The binder covered a largely helical surface of MalK, the ATP-binding protein of a trehalose/maltose importer from Methanomassiliicoccales. There, a loop and an adjoining helix presented aromatic and aliphatic side chains, bordered by charged residues.

Target sequence: MAELVIETDRLTRKFGEVVAVDGVSFSVSRGEIFGLLGPNGAGKSTLLKLLTGQLDATSGSCMVLGADPSVDPLAVKRGIGIVPEIESPPSFLTGREYLHFIGLVRDIKDIKARTEEWIERMDMKEVAAVPCKDLSKGTRQKLMVAAALIHEPPLVFLDEPFSGLDPRYQKRVREYLEGYLERGGTVFMCTHILEIAEKMCSRLAIIDRGRIVAMGEPGAICNSGETLDQAFIRLTERAVEKE

Starting minibinder, 68 residues: DEPEKFIFNLFNNYELINDGDPKELKVAIEFFKEKLDEADDDDKERRRGLKMVIEFLEELLKEKEEEQ

Predicted structure:
Amino acid sequence: MAELVIETDRLTRKFGEVVAVDGVSFSVSRGEIFGLLGPNGAGKSTLLKLLTGQLDATSGSCMVLGADPSVDPLAVKRGIGIVPEIESPPSFLTGREYLHFIGLVRDIKDIKARTEEWIERMDMKEVAAVPCKDLSKGTRQKLMVAAALIHEPPLVFLDEPFSGLDPRYQKRVREYLEGYLERGGTVFMCTHILEIAEKMCSRLAIIDRGRIVAMGEPGAICNSGETLDQAFIRLTERAVEKE
Amino acid sequence: DEPEKFIFNLFNNYELINDGDPKELKVAIEFFKEKLDEADDDDKERRRGLKMVIEFLEELLKEKEEEQ
């Protein structure tokens, strides 16, 4: 049996009368890239926050790296990296300074070398001394990915990590993640870009209106001759009813 | 705003400093003090942000040391 790094059991989160995540049960094995696909507002960000301990569940349970984030959030946070969908590094630091600070927080050995290694990996040398407020959106995203991975966590959460980025950057990140998986790393990725999900994810789930409506390997989710795009439309359009 | 957002995120995303060894807090304080010493006197926004982070971390360190 593959070791599980994420496991949920009827995980639910309500905001008043709105059920943002509704009875979600799934698991993620060590060494895979698991994709969470869904339309905007389907519960992707809420689920990610539940798994990372940023939000408490209304009911149900989850285990991340062997800990319940509602009980021992520090144990979870120490073992993960997070690239949030909307986040900026502090405006008053340079990119180099921000990575160095993250290295301090994460207690990394040889912080200077690791920082320069990531600056090189993400092609940021020319802008590493530029204040974060003056960086392009793409460069800020590169910096956030580096900050999530610089401590080499066993599990990383990526929320829309490739949105608005050029193919060269996408290739660099994909190549890094291949080695990361071989070293026992695991990726949980939220994306709306179906081509990326099909290319990179070993397993995926489609979430709609807070519920997982399909889960499995990309080929198993698709009917014969069906693309992932066609499957996604088919699986998320069931609510178009005549009432 | 910018410095205030960083301080807020520091609390929420870097709880390791809050729950960790006072040594880690001291290292972080030293890092930002060094950056403040290096900052151009005319860069008032950067200096203000750095000062706010240092003051926050020093207050937190004082609290952690008093709990011991």
């Amino acid at each position: 049996m593959a070791e599980l790094v994420i496991e949920t059991d009827r995980l639910t989160r309500k905001f008043g009368e709105v059920v943002a995540v509704d009875g979600v049960s799934f698991s993620v094995s060590r060494g895979e890239i698991f994709g969470l696909l869904g339309p905007n507002g389907a519960g992707k960000s809420t689920l990610l926050k539940l798994l990372t301990g940023q939000l408490d569940a209304t009911s149900g349970s989850c285990m991340v790296l062997g800990a319940d984030p509602s009980v021992d959030p520090l144990a979870v946070k120490r073992g993960i990296g997070i690239v949030p969908e909307i986040e900026s590094p502090p405006s008053f630091l340079t990119g180099r300074e921000y990575l160095h600070f993250i290295g301090l927080v994460r207690d990394i050995k040889d912080i200077k070398a690791r920082t320069e290694e990531w600056i090189e990996r993400m092609d940021m040398k020319e802008v590493a001394a530029v204040p974060c407020k003056d960086l392009s959106k793409g460069t800020r995203q590169k910096l956030m990915v580096a900050a999530a991975l610089i401590h080499e966590p066993p599990l990383v959460f990526l929320d829309e990590p490739f949105s608005g980025l050029d193919p060269r950057y996408q290739k660099r990140v994909r190549e890094y993640l291949e080695g990361y998986l071989e070293r026992g790393g695991t990726v949980f990725m939220c994306t709306h870009i179906l081509e990326i999900a099909e290319k990179m994810c070993s397993r995926l789930a489609i979430i709609d209106r807070g519920r997982i409506v399909a889960m499995g390997e990309p080929g198993a989710i698709c009917n014969s001759g069906e693309t992932l795009d066609q499957a996604f439309i088919r699986l998320t359009e069931r609510a178009v009813e005549k009432e | 705003d910018e410095p205030e957002k960083f301080i807020f995120n520091l609390f929420n995303n870097y709880e390791l400093i809050n729950d960790g060894d006072p040594k880690e807090l001291k290292v972080a304080i030293e890092f930002f003090k060094e950056k403040l010493d290096e900052a151009d006197d005319d860069d008032k926004e950067r200096r203000r942000g750095l000062k706010m982070v240092i003051e926050f971390l020093e207050e937190l360190l004082k609290e952690k040391e008093e709990e011991q």

All structures and binding outcomes described here were computed, and none was measured. Each mutant was made from, and compared with, the best sequence up to that point, termed the working design. Residues belong to the binder unless assigned to the target.

## Mutant 1: Arg46→Glu

Arg46, in helix 4, formed a salt bridge with target Glu97 and a hydrogen bond to the backbone of target Phe92. With glutamate in its place, the design greatly underperformed in silico. No reliable pose emerged, probably because glutamate could supply neither interaction and would face a like charge.

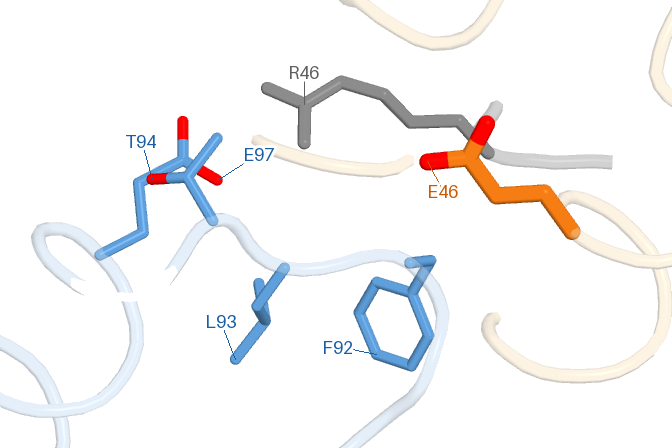
Arg46→Glu beside target Phe92, Leu93, Thr94 and Glu97, with the old side chain gray, the new one orange and target residues blue. Dashes in these pictures mark polar contacts in a single prediction; the description keeps to bonds found in a majority of the models.

## Mutant 2: Phe31→Leu

Phe31, in helix 3, lay against target Glu97, His100, Phe101 and Leu104. The leucine mutant was inferior by the score. Of those partners it kept only His100, suggesting that new polar contacts elsewhere could not replace the broad coverage of a ring.

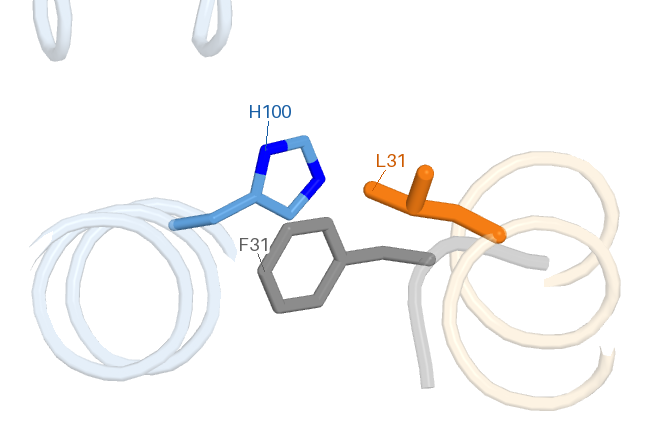
Phe31→Leu beside target His100, with the old binder superimposed on the new pose.

## Mutant 3: Arg46→Tyr

Tyrosine next replaced the arginine that linked target Phe92 and Glu97. This mutant was far inferior by the score and could not be placed with confidence. Its side chain was neutral, so losing arginine's charge and hydrogen-bonding geometry appeared costly even without repulsion.

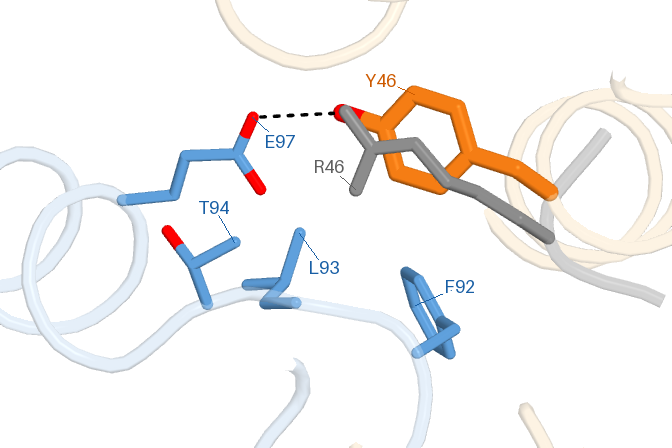
Arg46→Tyr with target Phe92, Leu93, Thr94 and Glu97.

## Mutant 4: Asn13→Glu/Leu50→Phe

The loop residue Asn13 grazed target Glu87, while Leu50 in helix 4 rested on target Phe92. The double mutant outperformed the starting sequence in silico and became the working design. Phe50 reached target Leu93 as well as Phe92, whereas Glu13 only brushed target Gln54 and Lys77. Wider hydrophobic packing was a plausible cause, although neither substitution was tested alone.

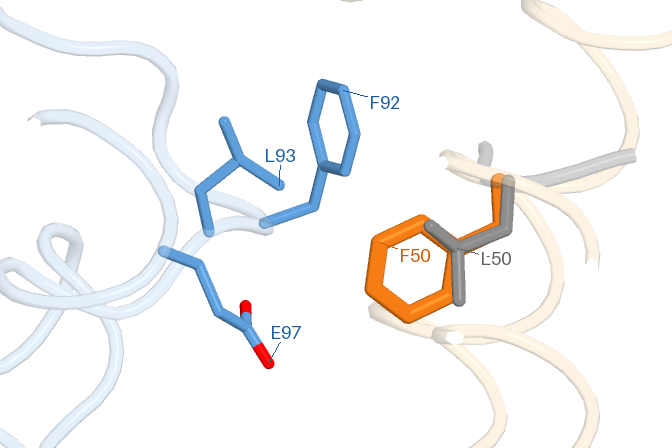
Leu50→Phe with target Phe92, Leu93 and Glu97.

## Mutant 5: Glu34→Gln

Glu34, in helix 3, had no persistent partner on the target. Its amide counterpart underperformed in silico. Gln34 likewise stayed clear of MalK, and although Glu2 lost a hydrogen bond to target Ser91, no local contact explained the result.

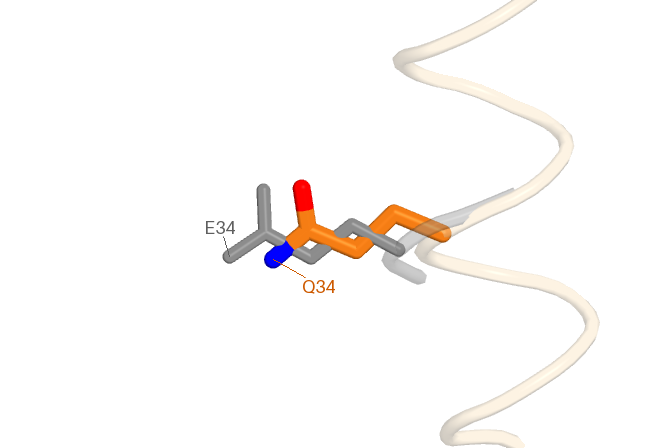
Glu34→Gln, with no target residue near enough to show.

## Mutant 6: Phe6→Met

From helix 1, Phe6 contacted target Pro90, Leu93, Tyr98 and Phe101. Methionine proved inferior by the score. The binder shifted, placing Met6 against target Pro90, Ser91 and Phe92, while Glu2 and Pro3 lost contacts with that loop. The rigid ring may have supported this pose better than a flexible chain.

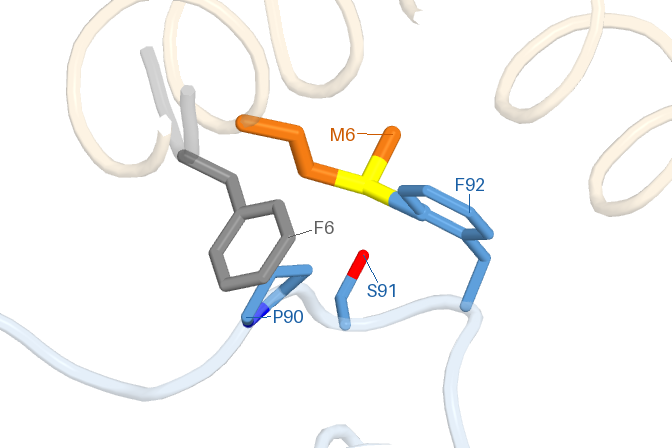
Phe6→Met near target Pro90, Ser91 and Phe92, with the old binder overlaid on the new pose.

## Mutant 7: Ala28→Phe

Ala28, in helix 3, touched target Phe101. The phenylalanine mutant was superior by the score and was carried forward. Its ring spanned target Phe101, Leu104 and Val105, probably covering hydrophobic surface beyond the reach of a methyl group.

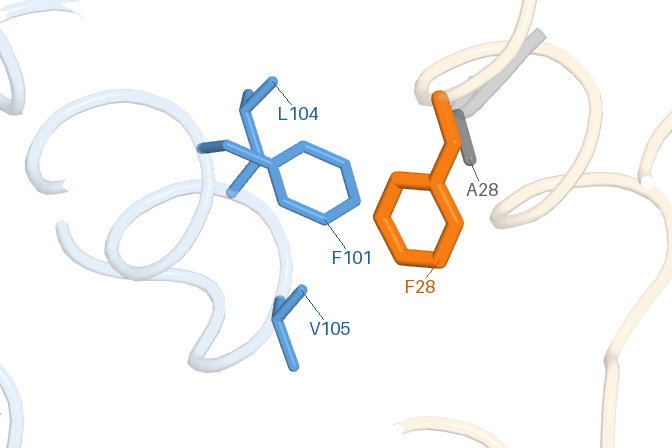
Ala28→Phe with target Phe101, Leu104 and Val105.

## Mutant 8: Gly49→Ile

Gly49, in helix 4, made only glancing contact with target Phe92. Isoleucine here underperformed in silico by a wide margin. It packed against that ring, but Arg46 ceased to do so, and contacts of Tyr14 with target Gln54 and Glu45 with target Lys133 disappeared. The branched side chain may have crowded its neighbours.

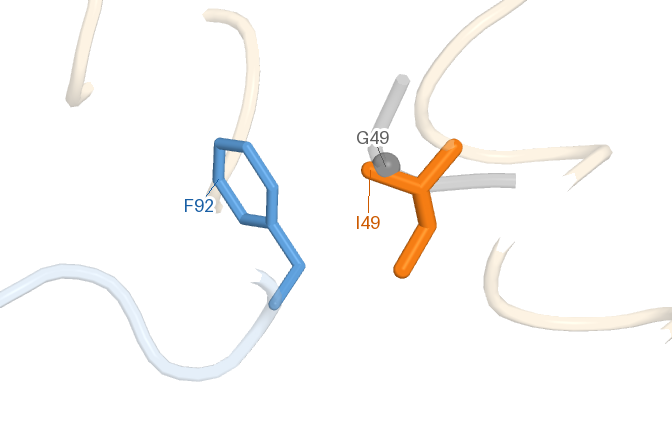
Gly49→Ile beside target Phe92.

## Mutant 9: Glu2→Ile

Near the N-terminus, Glu2 lay against target Pro90 and Ser91 and hydrogen-bonded to the latter. The isoleucine mutant was comparable by the score and was not retained. Ile2 made no lasting target contact, suggesting that the glutamate's interactions were dispensable or offset elsewhere.

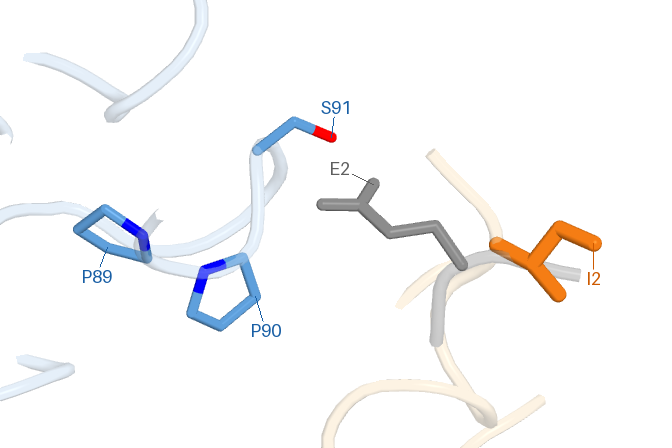
Glu2→Ile with target Pro89, Pro90 and Ser91.

## Mutant 10: Phe31→Tyr

This substitution added a hydroxyl to the ring covering target Glu97, His100, Phe101 and Leu104. Performance in silico was essentially unchanged, and Phe31 stayed. Tyr31 hydrogen-bonded to the backbone of target Glu97 and kept the other partners, consistent with the ring being the important feature.

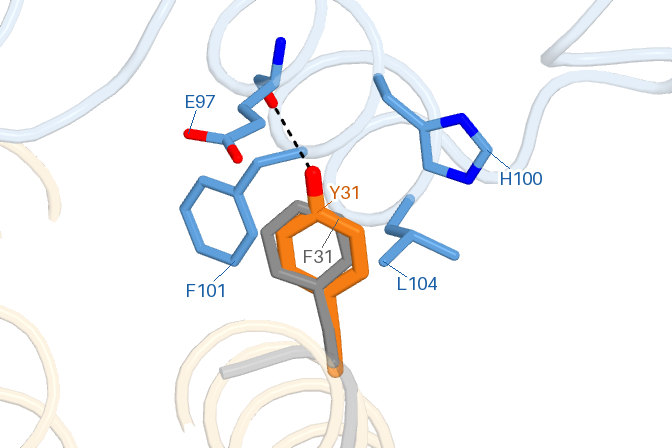
Phe31→Tyr with target Glu97, His100, Phe101 and Leu104.

## Mutant 11: Glu15→Asp

In the working design, Glu15 of helix 2 only skimmed target Lys77 and Arg106. The shorter acid performed about equally in silico and was not adopted. Asp15 touched target Leu74 and formed a salt bridge with target Lys77, a pairing perhaps offset by the cost of shedding water.

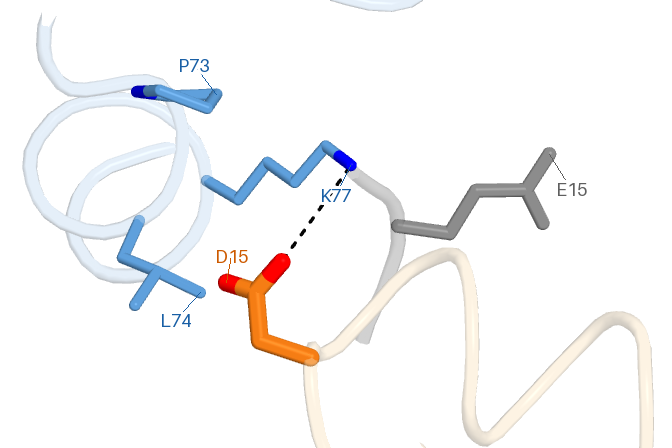
Glu15→Asp near target Pro73, Leu74 and Lys77, with the old binder overlaid on the new pose.

## Mutant 12: Gly20→Ala

Gly20 sat in the loop between helices 2 and 3, without a stable target contact. The alanine mutant outperformed the working design in silico and replaced it. Ala20 also lacked a partner, but the pose shifted: Leu10 gained target Pro90 and Phe92, Phe11 gained target Pro90, and Phe6 left target Pro90 and Phe101. Alanine may have acted indirectly by restricting the loop.

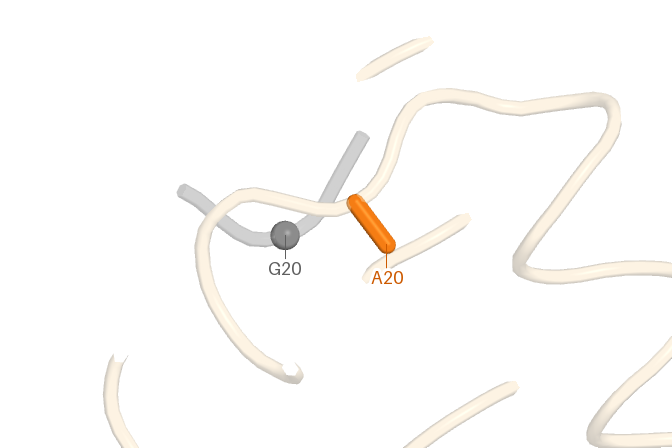
Gly20→Ala, with no target residue close enough to draw.

## Mutant 13: Leu10→Ile/Leu16→Glu

Leu10 in helix 1 contacted target Pro90 and Phe92, and Leu16 in helix 2 nestled among target Lys77, Arg78, Val105 and Arg106. Together the substitutions were inferior by the score. In a shifted pose, Ile10 moved to target Phe101 and Val105, Glu16 disengaged, and Phe11 lost much of its packing. Either altered branching or the new charge could have been responsible.

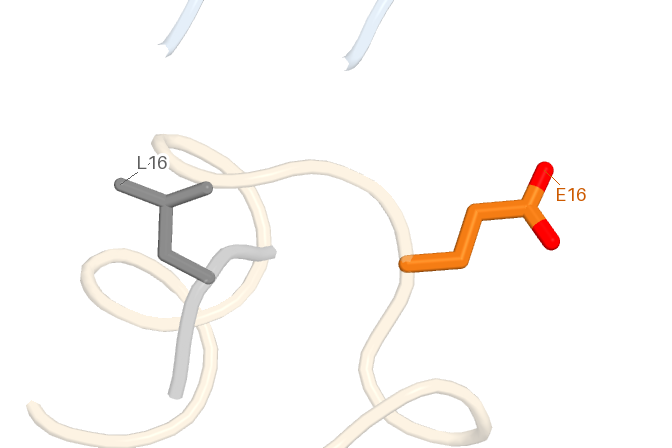
Leu16→Glu, with the old binder overlaid on the new pose and no target residue near enough to show.

## Mutant 14: Asn12→Met/Lys23→Arg

The loop residue Asn12 touched target Pro84, whereas Lys23 in helix 3 had no regular partner. The mutant was roughly level by the score, and neither substitution was kept. Met12 additionally reached target Ile82 and Arg23 stayed off the interface, so extra contact at this edge seemed to add little.

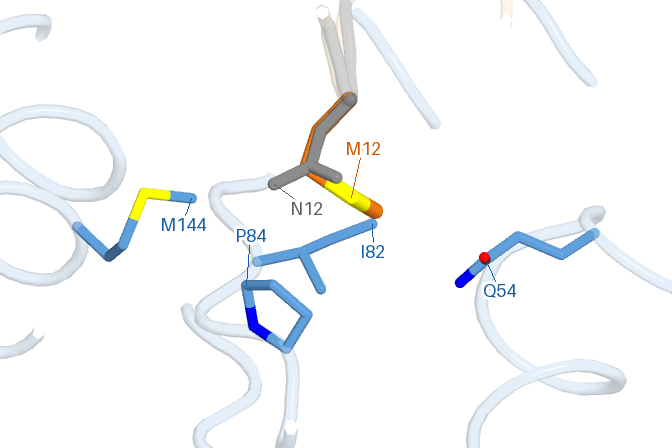
Asn12→Met with target Gln54, Ile82, Pro84 and Met144.

## Mutant 15: Leu16→Val/Phe28→Ile

Leu16 lay against target Lys77, Arg78, Val105 and Arg106, and Phe28 against target Phe101, Leu104 and Val105. The mutant underperformed severely in silico. Val16 met target Leu74, Arg78 and Val105, Ile28 no longer reached target Leu104, and Leu10 and Phe11 lost contacts with the target loop. The smaller, β-branched residues probably fitted less well, though their effects could not be separated.

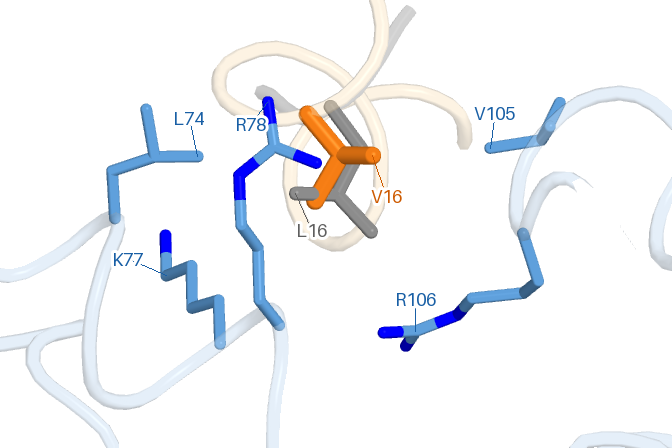
Leu16→Val with target Leu74, Lys77, Arg78, Val105 and Arg106.

## Mutant 16: Phe28→Glu

Phe28, resting on target Phe101, Leu104 and Val105, was now changed alone. Glutamate was far inferior by the score. No dependable pose was found, presumably because a carboxylate was costly to bury against this nonpolar patch.

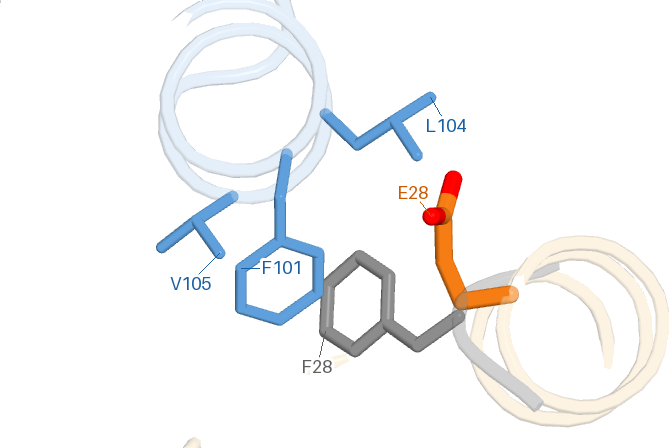
Phe28→Glu near target Phe101, Leu104 and Val105, with the mutant superimposed on the earlier pose.

## Mutant 17: Phe28→Leu/Arg46→Glu

Phe28 covered the same nonpolar patch, while Arg46 engaged target Phe92 and Glu97. Their joint replacement greatly underperformed in silico. Leu28 kept the ring's partners, but Glu46 merely lay against target Phe92, without the hydrogen bond or salt bridge. Mutant 1 suggested that Arg46→Glu could explain much of the decline, although a cost from Leu28 was not excluded.

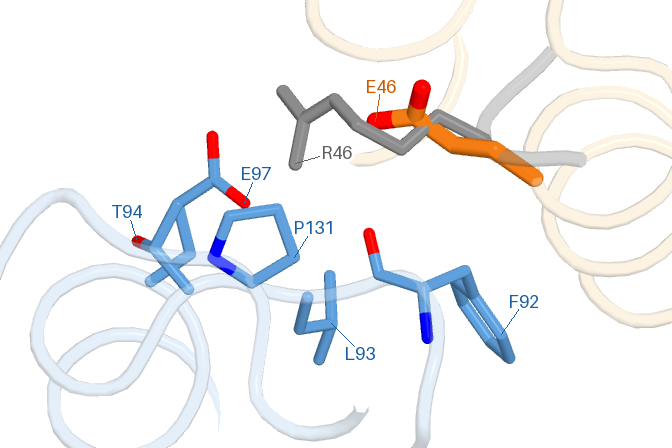
Arg46→Glu with target Phe92, Leu93, Thr94, Glu97 and Pro131.

## The resulting design

The best design carried Asn13→Glu/Gly20→Ala/Ala28→Phe/Leu50→Phe. It far outperformed the starting sequence in silico, and its interface was predicted with confidence.

Final sequence: DEPEKFIFNLFNEYELINDADPKELKVFIEFFKEKLDEADDDDKERRRGFKMVIEFLEELLKEKEEEQ

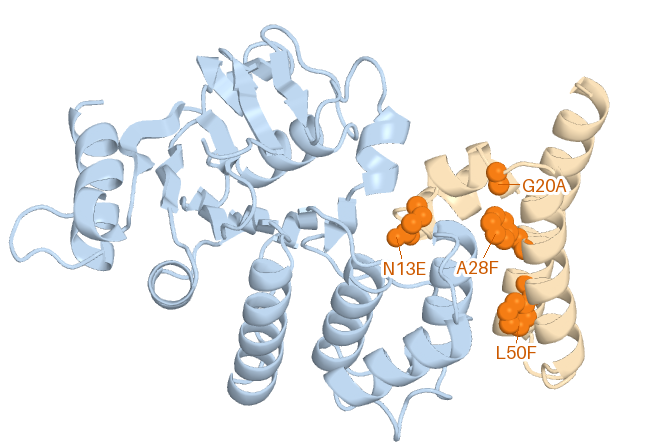
The final complex, with the target pale blue, the binder pale orange and side chains that differ from the start as orange spheres.

The predictions favored broad hydrophobic coverage of two neighbouring target patches. On the helix bearing target Phe101, Leu104 and Val105, they favored phenylalanine at binder position 28 and either phenylalanine or tyrosine at 31. The loop bearing target Pro90, Phe92 and Leu93 was covered by binder Phe6, Leu10, Phe11 and Phe50, the last introduced together with Glu13. Arginine at 46 provided the main polar anchor, joining target Glu97 to the backbone of target Phe92. Alanine was preferred to glycine at 20, and leucine appeared suited to 16, although that evidence came only from double mutants.

The predictions argued against replacing Arg46 with an acidic or aromatic residue, placing an acid at 28, adding bulk at 49, or giving up the rings at 6 and 31. Extra peripheral contacts brought little, and the modelled interface fared best with aromatic packing at its centre and the arginine anchor intact.